Side chains at the interface of a minibinder

The target, a nuclear transport factor 2 family protein from Eubacteriales: MPEPEVIRVLKRHGNAMGSMDPDFIAADYAEDAVVLCNLVDKPAVGRAEIRDMIAEILKMNVINFSEDPDAPEEDKEVAQDIAAGEYALHIFENRGAGMKGIETYCVRNDKIVFESAVITIL

The starting minibinder, 67 residues long: MRRRRRINRRQYRALIRQVRRLIRNYRRSGSRSSKRSRREAAAAAFLFAQLHRYFYGDDPDYRYRYV

This is the structural model for those sequences.
């Protein structure tokens, strides 16, 4: 069976996140998409607001990307995706980063129309 | 072909280390003392949650359950 559209789009979106380009990342969202997250002060409603949210977040974190290239890094990551129709649930825990999270996505017509995330700092 | 990947694995690991440092400080010692520090930890955690998928989905051991 072919890979469900929701999984294919989420893989593409992961790849887009690696670009660190807010416009490229936001292009995965539908024009009227909604993003909710417990750590973000207000919902992002529409592609333009989602783009601006991503841009602001990337600005906050970009400064320290190259702090110590030689430091050892050990990621203990547990993650899974569960898909049903247009929906996917992503569950992850990364103890090295000190967080876990649950994300739900809805994908329709090759775009993310909805994303919610509950992220817990451990 | 133009390289699509802007962040490499070394930069991603540096981000993970930054996120870990910010969250640890927030969780155990400084989480209640500064609104700016709290927002920075939250932004870092959200960015990590979004970037985590970048390397997870291309893992050759990646599996999903379709129901």
């Amino acid at each position: 069976m072919p890979e469900p559209e929701v999984i294919r789009v989420l893989k593409r979106h992961g790849n887009a996140m690696g670009s660190m380009d807010p416009d490229f990342i936001a292009a995965d969202y539908a024009e009227d998409a909604v993003v909710l997250c417990n750590l973000v002060d207000k919902p992002a409603v529409g592609r333009a607001e989602i783009r601006d949210m991503i841009a602001e977040i990337l600005k906050m974190n970009v400064i320290n990307f190259s702090e110590d290239p030689d430091a050892p890094e050990e990621d203990k990551e547990v993650a899974q995706d569960i898909a049903a129709g247009e929906y996917a649930l992503h569950i992850f825990e990364n103890r090295g980063a000190g967080m876990k999270g649950i994300e739900t996505y809805c994908v329709r017509n090759d775009k993310i129309v909805f994303e919610s995330a509950v992220i817990t700092i451990l | 072909m133009r390289r699509r990947r802007r962040i490499n694995r070394r930069q991603y690991r540096a981000l993970i280390r930054q996120v870990r440092r910010l969250i640890r400080n927030y969780r155990r010692s400084g989480s209640r003392s500064s609104k700016r520090s709290r927002r920075e930890a939250a932004a870092a955690a959200f960015l990590f949650a979004q970037l985590h998928r970048y390397f997870y989905g291309d893992d050759p051991d990646y599996r999903y359950r379709y129901v």

The binder's second helix lies across target helix residues such as Met17 and Ile57 and strand residues such as His90 and Phe92. Its first helix runs past target Phe65 and Ala97. Its N-terminal loop meets target Gly18, and its tail pairs backbone to backbone with target Asp81 and Ala83. All structures and binding effects described here are computed, not measured. Each mutant is compared with the parent sequence, the best design up to that point.

R6Y is predicted to be advantageous. In the N-terminal loop, Arg6 rests on target Gly18 and Ser19. Tyrosine keeps both contacts and adds packing and a hydrogen bond to target Asn15. A flat ring probably suits the surface that glycine leaves exposed. The replacement joins the parent sequence.

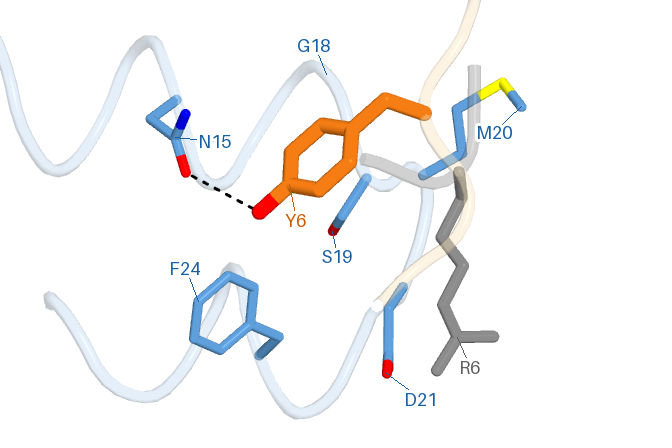
R6Y near target Asn15, Gly18 and Ser19, with the old side chain gray, the new one orange and target residues blue. Only one of the repeated predictions is pictured each time, with dashes for its possible hydrogen bonds; the text follows the consensus of the predictions, so the two can differ.

The G57V mutant is expected to be a stronger binder. Gly57, in the second helix, has no steady target contact, whereas valine packs against target Lys11 and Gly14. A compact nonpolar group seems to fill unused space, and Val57 is kept.

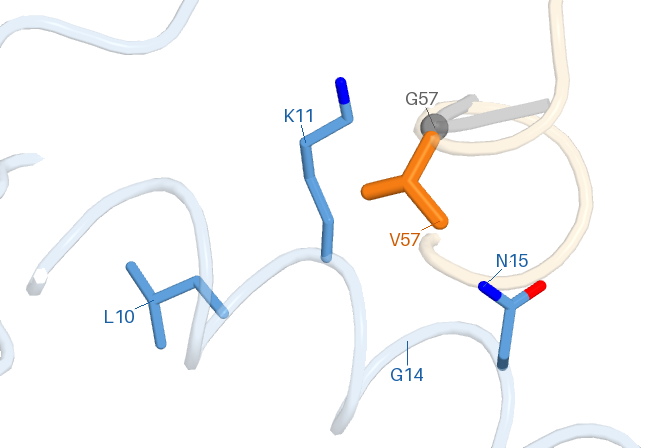
G57V beside target Lys11 and Gly14.

R9Q+R20S+A42P is less likely to bind, by the model. In the first helix, Arg9 and Arg20 give up salt bridges to target Glu74 and Asp75, respectively. Pro42 still touches target Leu39, but proline can strain the second helix. Either effect could be responsible, and the parent sequence stands.

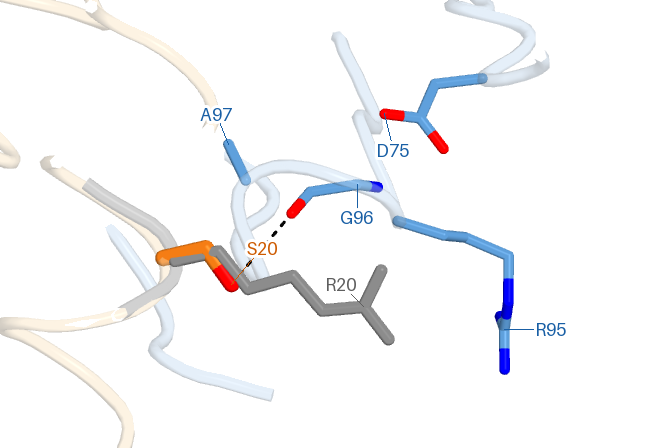
R20S with target Asp75, Gly96 and Ala97.

A45L is predicted to be tolerated, with no real change. This second-helix position trades target Met99 for Leu39 and Ile121. One hydrophobic contact seems to stand in for another, so Ala45 stays.

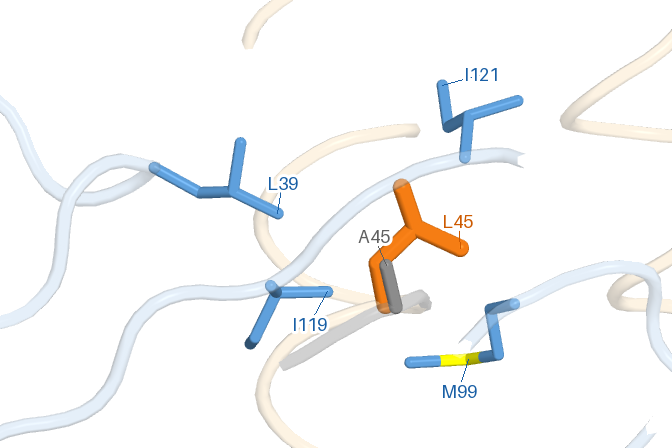
A45L among target Leu39, Met99 and Ile121.

N8A+A14L+A43D+V57Q is expected to be a far weaker binder and is dropped. The model cannot place it reliably, so its contacts are unknown. Ala8 cannot make the N-terminal loop's side-chain hydrogen bond to target Glu67, and Leu14 enlarges a first-helix residue that only grazed the target. Asp43 puts charge where alanine met target Ile57 and Met60, while Gln57 replaces valine's nonpolar packing group. No single cause can be assigned.

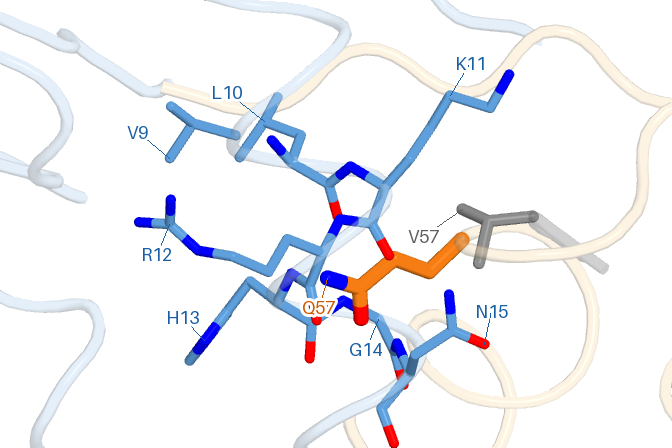
V57Q, laid onto the parent sequence's pose, near target Lys11 and Gly14.

The model makes Q18H+E40Q+R65Y less likely to bind, and it is set aside. In the first helix, His18 hydrogen-bonds to target Asn61 but loses glutamine's hold on Ile63 and Asn64. In the second, Gln40 leaves target Val62. Tyr65 preserves the tail's backbone pairing, so the other two replacements are the likelier causes.

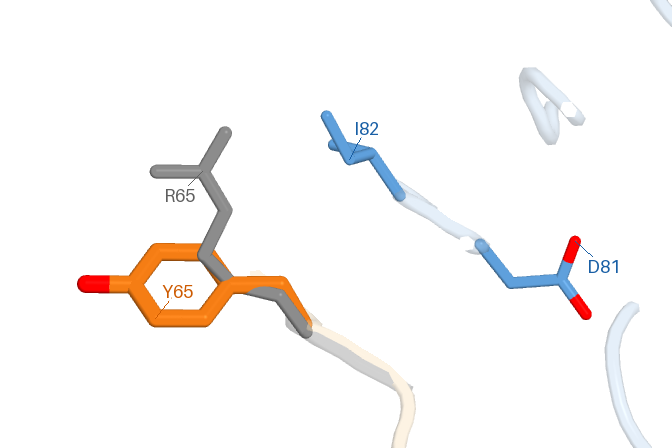
R65Y beside target Asp81 and Ile82.

Y6L+V57W+V67L is predicted to be severely damaging and is discarded. Leu6 loses target Gly18, while Leu67 keeps the tail's backbone bond to Ala83. Trp57 reaches farther than valine, adding target Leu10, Tyr105 and a hydrogen bond to Asp81. Its bulk may disturb the fit elsewhere, since binder Ile7 also stops packing on target Gly18.

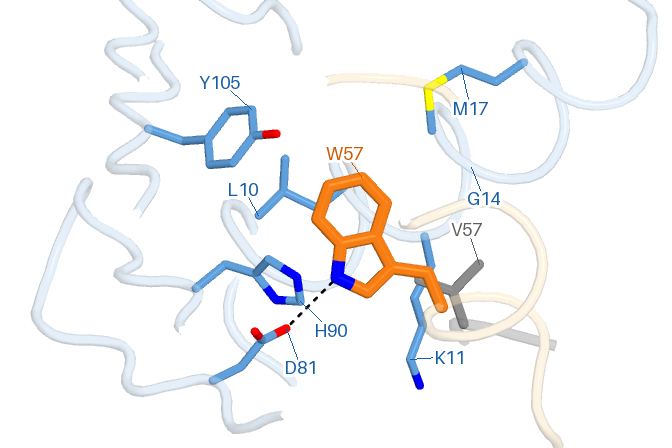
V57W among target Leu10, Lys11, Asp81 and Tyr105.

With L15A, the mutant is about as likely to bind, by the model. Shortening this first-helix side chain nearly removes its contact with target Ile63, but binder Val19 picks up that residue, perhaps compensating. The parent sequence retains leucine.

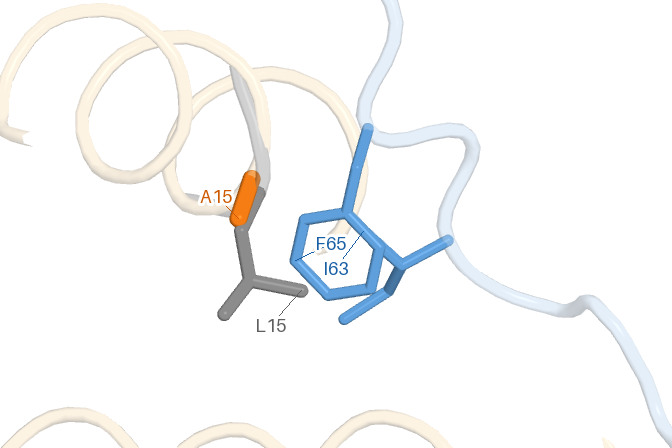
L15A near target Ile63 and Phe65.

Q18M+A44I+H52Y is expected to be a much weaker binder. Met18 loses the hydrogen bond to the backbone of target Asn64, and Ile44, in the second helix, finds no steady partner. Farther along that helix, His52 hydrogen-bonds to target Glu77 and His90 and packs on Phe92, whereas tyrosine only touches Glu77. The lost polar contacts may explain the result, and none of the replacements is kept.

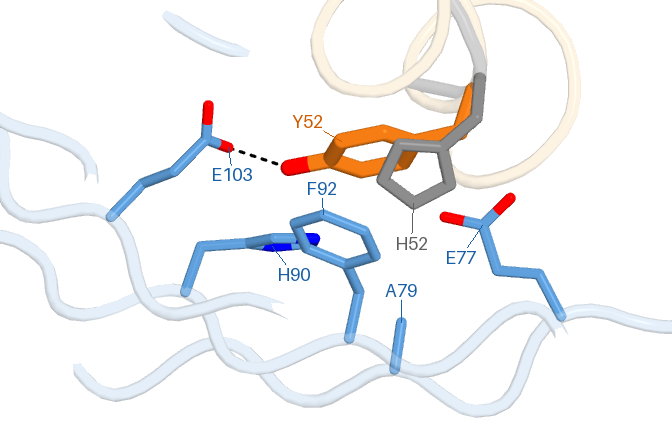
H52Y with target Glu77, His90 and Phe92.

R5K+F46I+Q50M is more likely to bind, by the model. Loop position 5 only brushes the target with either side chain. In the second helix, Ile46 keeps target Ile57 and gains Leu39 but covers less than phenylalanine did. Met50 stays against target Met17 and gives up glutamine's hydrogen bond to Glu115. Nonpolar methionine may suit that neighbor, though the contacts do not clearly explain the gain. All three are carried forward.

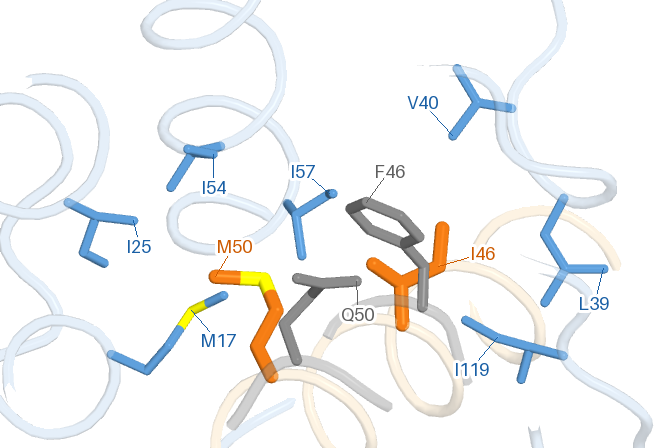
F46I and Q50M near target Met17, Leu39 and Ile57.

H52D is predicted to be damaging. Aspartate keeps a hydrogen bond to target His90 but loses the one to Glu77, and it places negative charge close to both Glu77 and Glu103. Repulsion in this arrangement is the likely cost, and the parent sequence is unchanged.

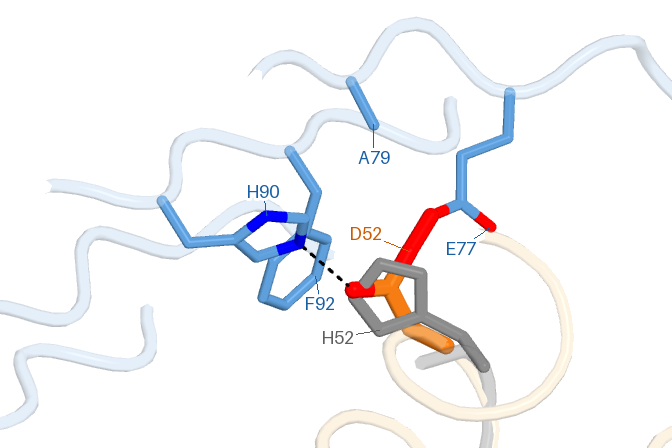
H52D beside target Glu77, His90 and Phe92.

The R27K+M50I+Y64R mutant is expected to be a weaker binder and is not adopted. Lys27, in the first helix, still bonds to the backbone of target Leu122, and Ile50 still touches Met17. The tail changes more. Tyr64 covers target Glu3, Pro4 and Ile7, and arginine exchanges these for a salt bridge to Asp81 while approaching the positive Lys11. That may be a poor trade.

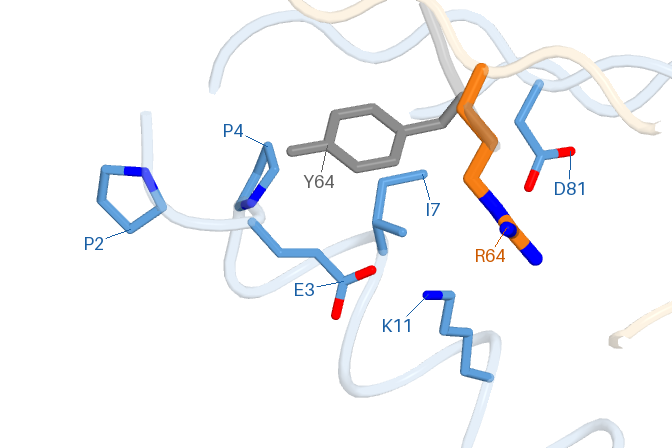
Y64R with target Pro4, Ile7, Lys11 and Asp81.

I7Y+N8H+L47W+R65Y is far less likely to bind, by the model, and is dropped. Tyr7 loses isoleucine's backbone bond to target Gly18 and its packing on Met20 and Phe65, while His8 makes no steady contact. In the second helix, Trp47 leaves target Ile57 and reaches Met20 and Phe65, possibly displacing the N-terminal loop. Tyr65 again preserves the tail's pairing.

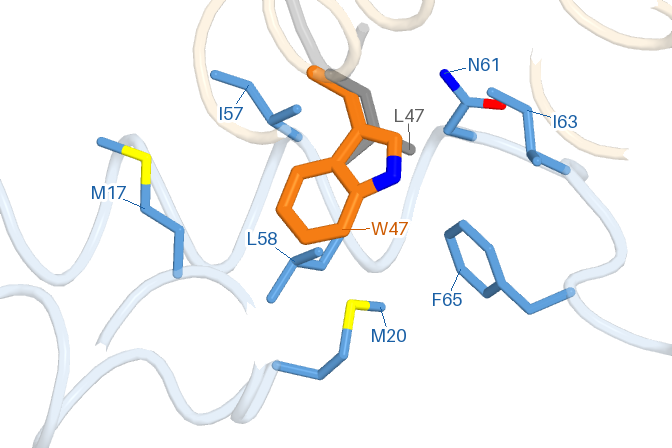
L47W among target Met20, Ile57, Ile63 and Phe65.

I7V+L15A+F48L+H52D is predicted to be advantageous, and all four enter the parent sequence. Val7 keeps the backbone bond to target Gly18, and Ala15 touches Ile63. In the second helix, Leu48 retains only target Met99, releasing Phe92, Asn94 and Ala97. Asp52 now hydrogen-bonds to Asn94, without the close approach to the glutamates seen when it was introduced alone. The smaller residue at 48 may open this alternative, although no mutant tests that separately.

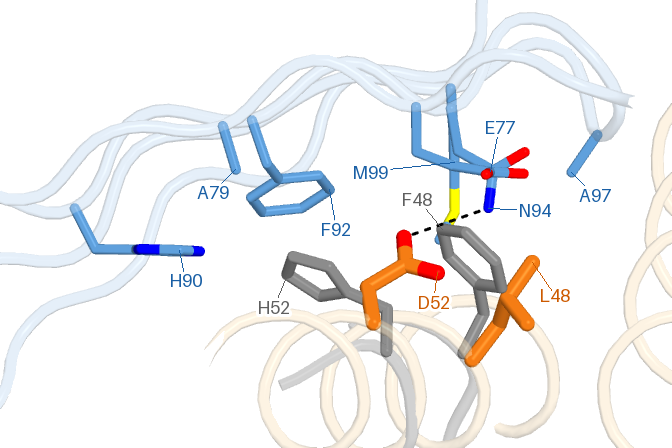
H52D and F48L near target Glu77, Asn94 and Met99.

Y6N+L48I+Y62F is expected to be a weaker binder and is set aside. Asn6 replaces ring packing on target Ser19 with hydrogen bonds to the backbone of Asn15 and Ser19, and Ile48 adds contacts with Asn94 and Ala97. In the tail, Phe62 still packs on target Ile7 and Lys11 but lacks the hydroxyl that bonded to Asp81. Either lost tyrosine could account for the decline.

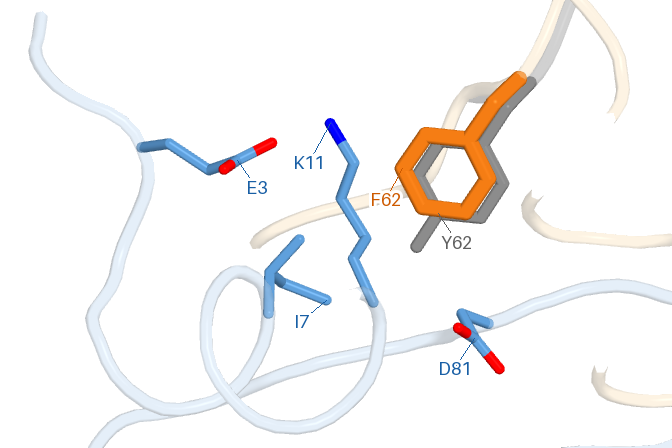
Y62F with target Ile7, Lys11 and Asp81.

Y62L is predicted to be highly damaging. Leucine loses target Ile7, Lys11 and Asp81 and only skims Ala79, and the binder shifts on the target. This suggests that the ring and hydroxyl help anchor the tail, so Tyr62 stays.

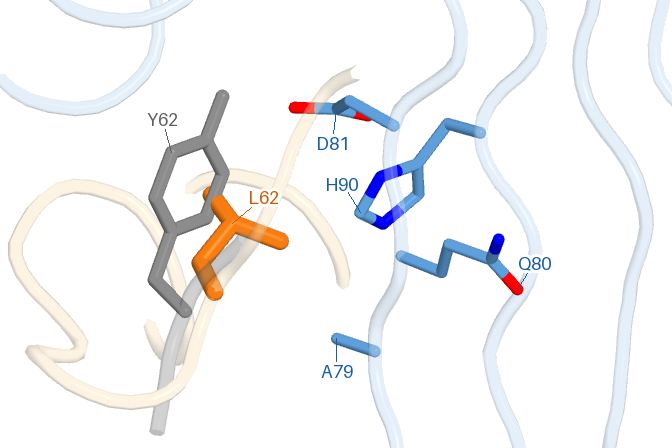
Y62L near target Ala79 and Asp81, with the old binder laid onto the new pose.

The best design carries R5K+R6Y+I7V+L15A+F46I+F48L+Q50M+H52D+G57V. It is expected to be a far stronger binder than the start, and its interface is modelled with confidence.

Its sequence: MRRRKYVNRRQYRAAIRQVRRLIRNYRRSGSRSSKRSRREAAAAAILLAMLDRYFYVDDPDYRYRYV

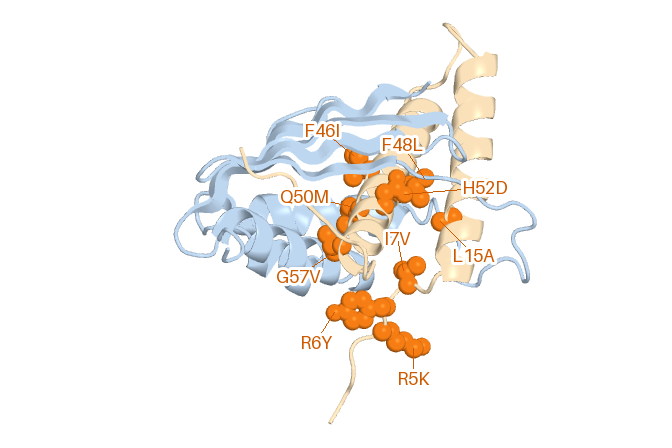
The final complex, with the target pale blue, the binder pale orange and side chains that differ from the start as orange spheres.

For this target, the predictions favor tyrosine at binder position 6, over target Gly18 and Ser19, and a compact nonpolar residue at 57, against Lys11 and Gly14. They favor Tyr62 reaching target Asp81, with the tail's backbone paired to Asp81 and Ala83. Evidence from combined replacements, which is less direct, supports Tyr64, Gln18 bonded to target Asn64, and aliphatic side chains at 7 and 46 to 48, with methionine at 50. Positions 15 and 45 accept either alanine or leucine.

The predictions disfavor leucine at 62 and an acid at 52 that sits near target Glu77 and Glu103, though aspartate is accepted when it can reach Asn94. Larger aromatic replacements at 7, 47, 52 and 57 appear only in mutants predicted to be much weaker, so they are best avoided even where they add contacts.